# Nanobody variants against a DUF2237 domain-containing protein

A lone tryptophan, set in a strand among arginine-rich loops, distinguishes this site on the target, a DUF2237 domain-containing protein. All structures and outcomes here are computed predictions, plausible but untested by experiment.

Target sequence: MTDSEDRNVEGDALEPCSTDPETGYLRDGNCRHLARDPGRHEVCAVLTDEFLSFSRAQGNDLVTPRPEMNFPGLEPGDRWCLCLPRWIEAKAAGVAPPVVLAATNESVLEAVDHETLREYAAD

Starting nanobody sequence: EVQLVESGGGLVQPGGSLRLSCAASGFLIFLYYMSWVRQAPGKGLEWIGRILYDGDTEYNPSLKSLVTISRDNSKNTLYLQMNSLRAEDTATYYCARENHDEGSLKTEFSIWGQGTTVTVSS

Residues are numbered sequentially along each chain, without an antibody numbering scheme. Every change is made in the binder, on the best design so far.

## 1. E58Y

Binder E58, in CDR2, forms a salt bridge with target R36. Tyrosine here is a predicted regression from the starting design. The candidate cannot be placed reliably on the target, but losing the charge pair is a likely cause.

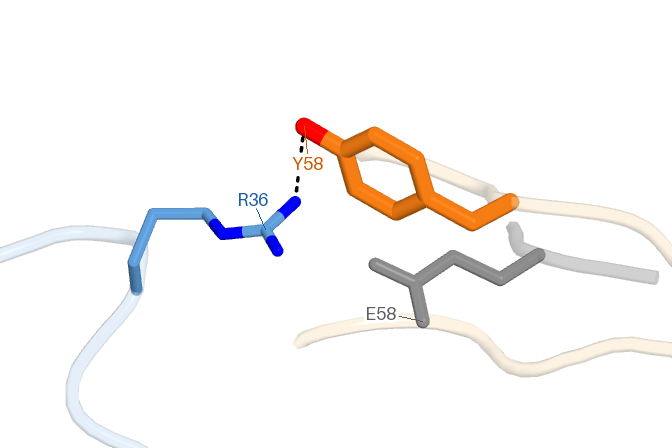
E58Y beside target R36, with the old side chain gray, the new one orange and the target blue. Here and below, any dashes link polar atoms that lie close in one sampled model; a bond that most other predictions lack is treated as absent in the text.

## 2. Y53D

Binder Y53, in CDR2, lies against target H33, A35 and R40 and hydrogen-bonds to the L34 backbone. With aspartate, predicted binding weakens. No dependable pose emerges; aspartate is probably too short to fill the ring's place.

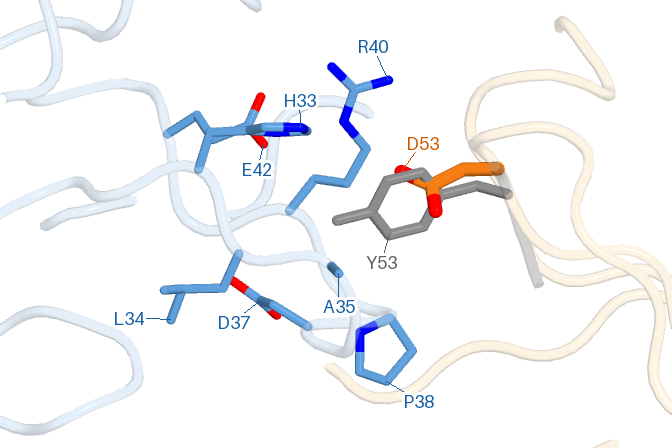
Y53D with target H33, L34, A35 and R40.

## 3. L31W

Binder L31, in CDR1, only grazes target R40, L84, P85, I88 and A111. The modelled grip of the tryptophan variant loosens sharply. Its placement is uncertain, though there may simply be no room for so large a ring.

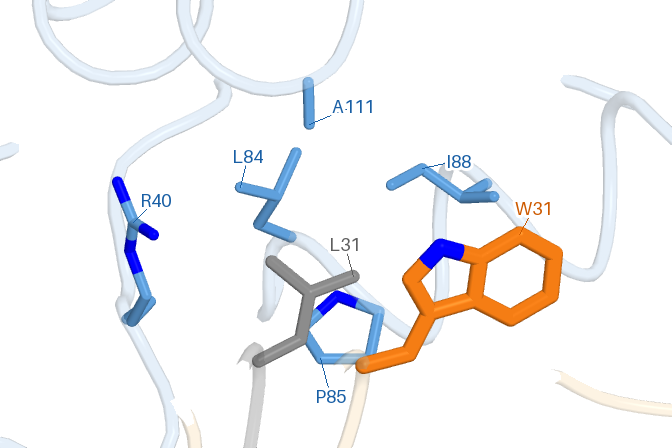
L31W with target R40, L84, P85, I88 and A111.

## 4. D54W

Binder D54, in CDR2, makes marginal contact with target A35. Tryptophan is a computed step back, so the starting design stays. The candidate has no trustworthy pose, and the old contact does not explain the loss.

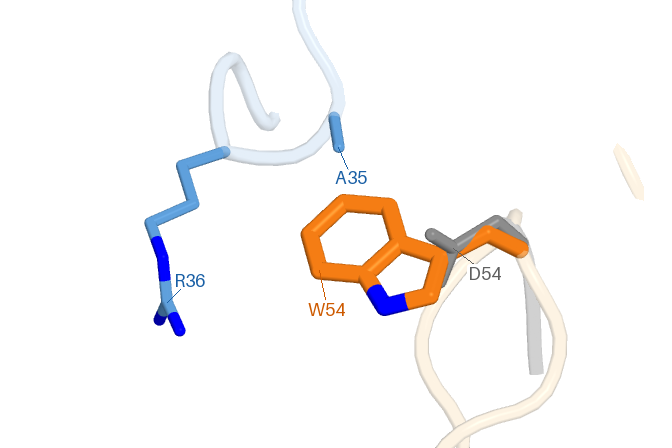
D54W with target A35 and R36.

## 5. H100I and G103V

In CDR3, binder H100 rests on target P38, while the G103 backbone hydrogen-bonds to target N60 and D61. Predicted binding improves, and both changes are carried forward.

I100 covers target P38 and G39, and V103 nestles against target R66, M69 and F71. Binder D101 leaves target N60 and R86 for a salt bridge with R66, while binder F30 and E102 reach target E110 and L62, respectively. Added nonpolar contact probably outweighs the lost hydrogen bonds, although neither change can be credited alone.

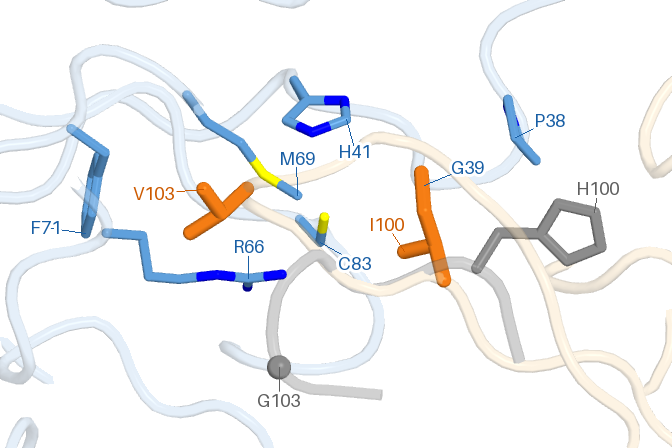
H100I and G103V, with the old binder laid onto the new pose, near target P38, G39, R66, M69 and F71.

## 6. Y33R

Binder Y33, in CDR1, sits against target P38. With arginine, the modelled grip loosens and the change is dropped. R33 still meets P38, but binder F30, L52 and Y53 lose target E110, R36 and A35, respectively, despite gains elsewhere. A flexible cation may suit this patch beside R36 less well than a ring.

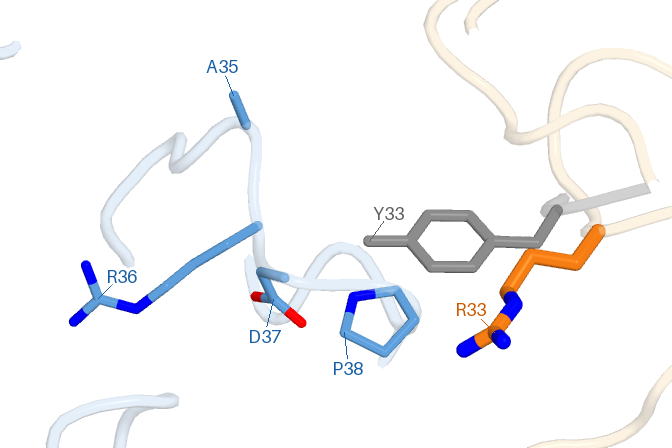
Y33R with target A35, R36, D37 and P38.

## 7. E58W and E102S

Binder E58 pairs with target R36. Binder E102, in CDR3, hydrogen-bonds to target R27, N60, W80 and C83 and touches L62. The candidate is a predicted regression from the best design so far.

W58 finds no lasting partner, and S102 bonds only to target H41 and N60. Either the lost salt bridge or serine's shorter reach could be responsible.

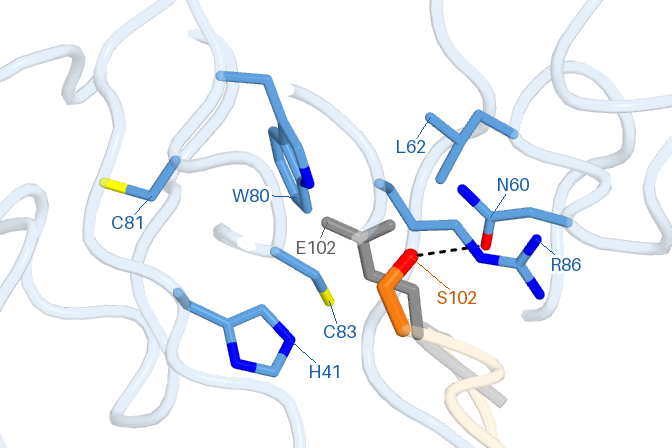
E102S with target H41, N60, L62, W80 and C83.

## 8. Y53R

Binder Y53 still contacts target H33, A35 and R40 and bonds to the L34 backbone. Arginine weakens computed binding. It keeps the backbone bond and adds a hydrogen bond to H33, but leaves A35 and brings its positive charge close to R40. Repulsion is a likely contributor.

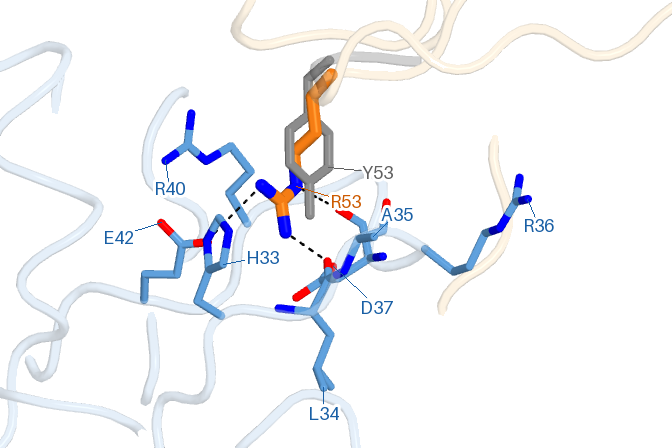
Y53R with target H33, L34, A35 and R40.

## 9. L105Y

Binder L105, in CDR3, leans on target Y25. The tyrosine variant's grip is expected to loosen. Y105 keeps that contact, but in CDR2, L52 loses target R36, and Y53 trades target L34 and A35 for P38. The larger ring may shift the binder enough to disturb another loop.

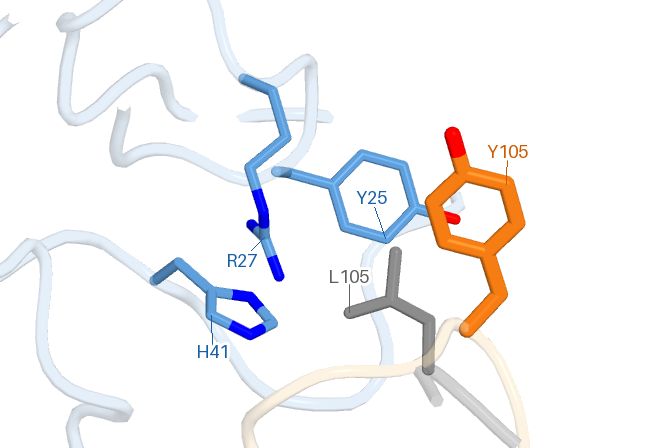
L105Y with target Y25, R27 and H41.

## 10. Y33F

This change removes the hydroxyl from binder Y33, which touches target P38. It is a predicted improvement on the best design so far and is carried forward.

F33 contacts both target R36 and P38, while binder E102 gains contact with target N60 and loses its hydrogen bond to W80. A plain ring probably fits better against the proline and the arginine's hydrocarbon stem.

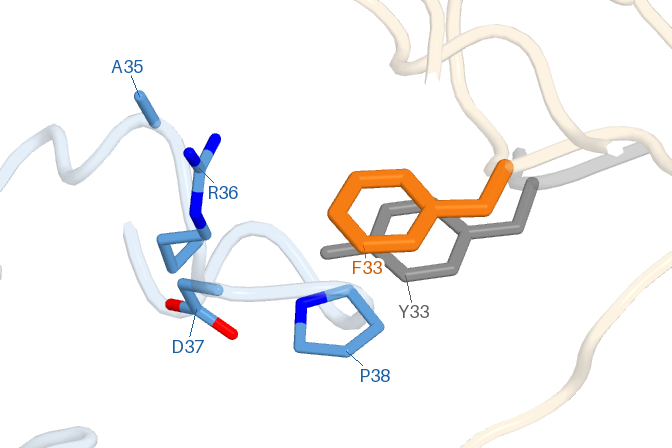
Y33F with target A35, R36, D37 and P38.

## 11. F30Y and D101E

Binder F30, in CDR1, rests against target E110, and binder D101 now only brushes target R66. Predicted binding is greatly weakened.

E101 forms a salt bridge with R66, but Y30 merely skims target R40 and E110. Binder I100 moves from target P38 toward C83 and R86, and binder E102 loses its backbone bond to target R27. The new charge pair apparently cannot offset these losses, and the blame cannot be assigned to one change.

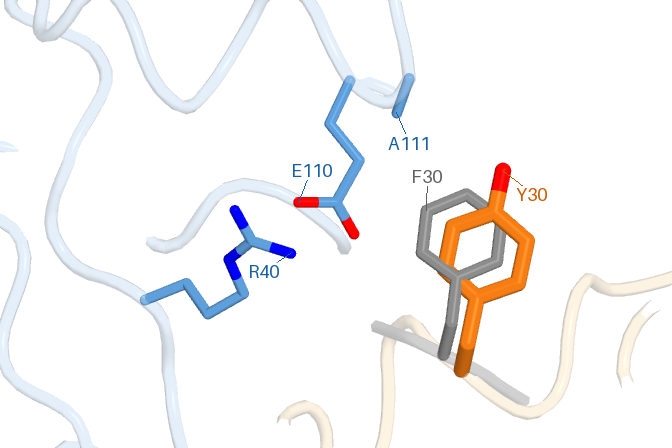
F30Y with target R40, E110 and A111.

## 12. S104Y

Binder S104, in CDR3, touches target M69. With tyrosine, the modelled grip loosens markedly. Y104 still meets M69, but binder I100 and T107 lose target P38, and binder L105 loses target R27. I100 instead reaches target C83 and R86, suggesting that the added bulk displaces CDR3.

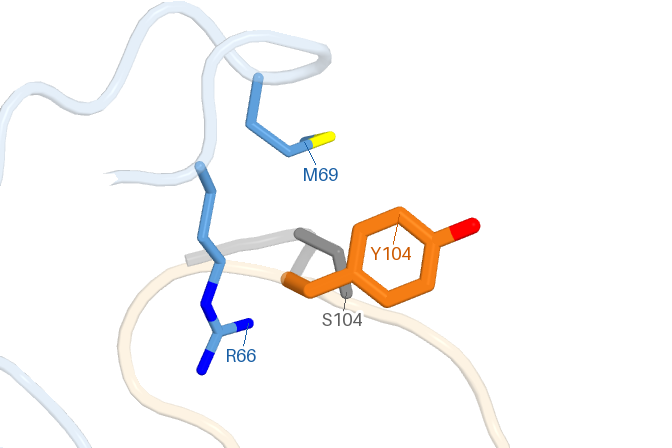
S104Y with target R66 and M69.

## 13. Y53F and E58D

Binder Y53 bonds to the target L34 backbone amid H33, A35 and R40, and binder E58 pairs with target R36. The candidate is a computed regression.

F53 keeps the ring contacts and D58 the salt bridge, but the L34 bond disappears and binder V103 loses target M69. The missing hydroxyl is a plausible cause, though the shorter acid may also matter.

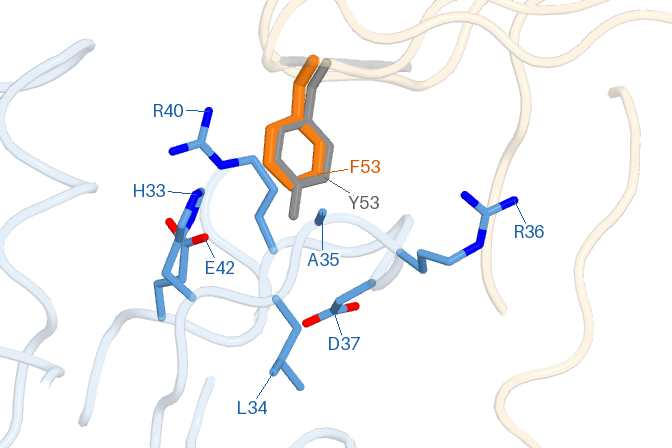
Y53F with target H33, L34, A35 and R40.

## 14. E108Y

Binder E108, in CDR3, has no persistent contact with the target. Predicted binding improves with tyrosine, and the change is carried forward.

Y108 only grazes target G59 and R86. Binder E102, however, gives up contacts with target N60 and C83 and gains a salt bridge to R27, a hydrogen bond to H41 and contact with W80. The benefit may therefore be indirect, arising from how CDR3 settles.

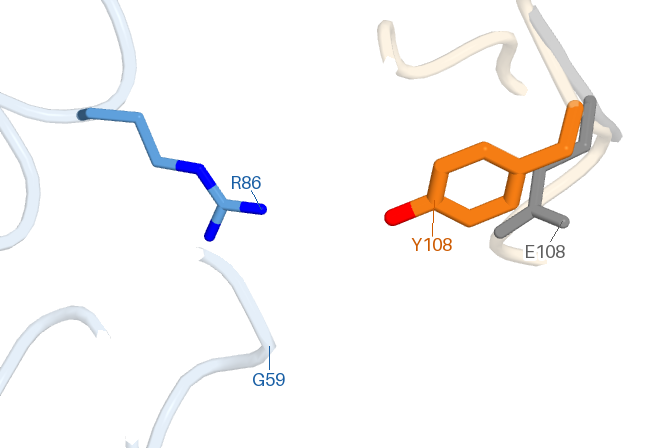
E108Y with target G59 and R86.

## 15. F33G

Binder F33 now spans target R36, D37 and P38. The glycine variant's grip is predicted to loosen. G33 holds no stable contact, which supports the idea that the ring supplies useful packing against this loop.

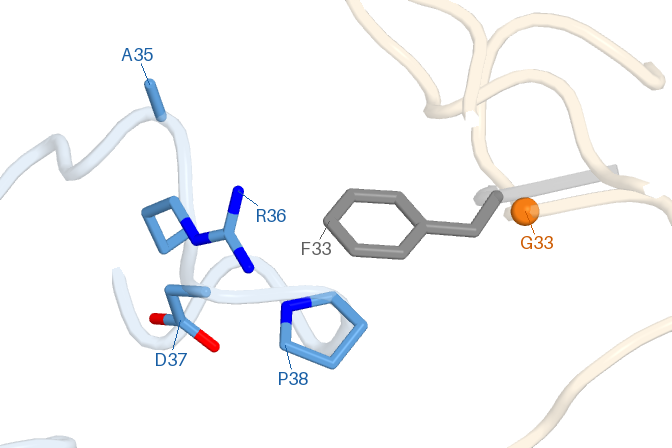
F33G with target A35, R36, D37 and P38.

## 16. E102N and S104M

Binder E102 forms a salt bridge with target R27, bonds to H41 and W80 and touches L62, while binder S104 lightly brushes target M69. Computed binding falls far below that of the best design so far.

N102 bonds to target R27, H41 and N60 but loses the salt bridge and W80, while M104 settles against M69. Lost charge and reach at 102 could explain this, as could bulk at 104.

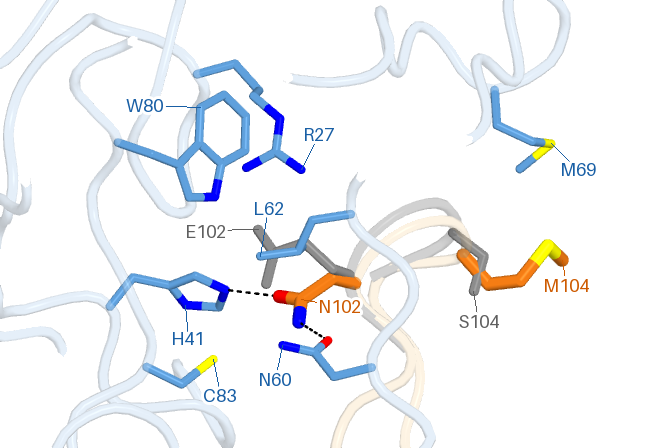
E102N and S104M with target R27, H41, N60, L62, M69 and W80.

## The best design and what the target favors

The best design overall is candidate 14, which carries Y33F, H100I, G103V and E108Y. It is predicted to bind far better than the start, with a confidently modelled interface.

Final sequence: EVQLVESGGGLVQPGGSLRLSCAASGFLIFLYFMSWVRQAPGKGLEWIGRILYDGDTEYNPSLKSLVTISRDNSKNTLYLQMNSLRAEDTATYYCARENIDEVSLKTYFSIWGQGTTVTVSS

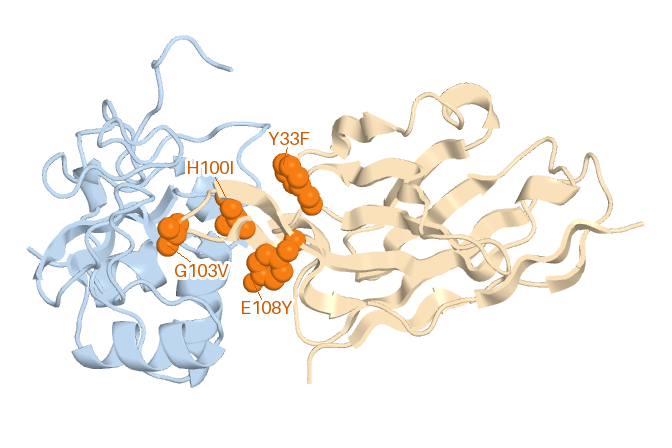
The whole final complex, with the target pale blue, the binder pale orange and side chains that differ from the start as orange spheres.

The predictions favor a binder that covers the target loop from H33 to H41. That calls for a nonpolar ring at binder position 33, a tyrosine at 53 to reach the target L34 backbone, and an acid at 58 facing target R36. Binder L31 and Y32 add contact with the target helix at L84, P85 and I88.

In CDR3, they favor glutamate at 102, reaching target R27, H41 and W80, flanked by branched nonpolar residues: I100 at target P38 and G39, V103 at target R66, M69 and F71, and L105 at target Y25 and R27. Tyrosine is preferred to glutamate at 108, despite little direct contact.

They argue against large aromatics at binder positions 31, 54, 104 and 105, arginine or glycine at 33, charged residues at 53, and changes that remove the acids at 58 or 102.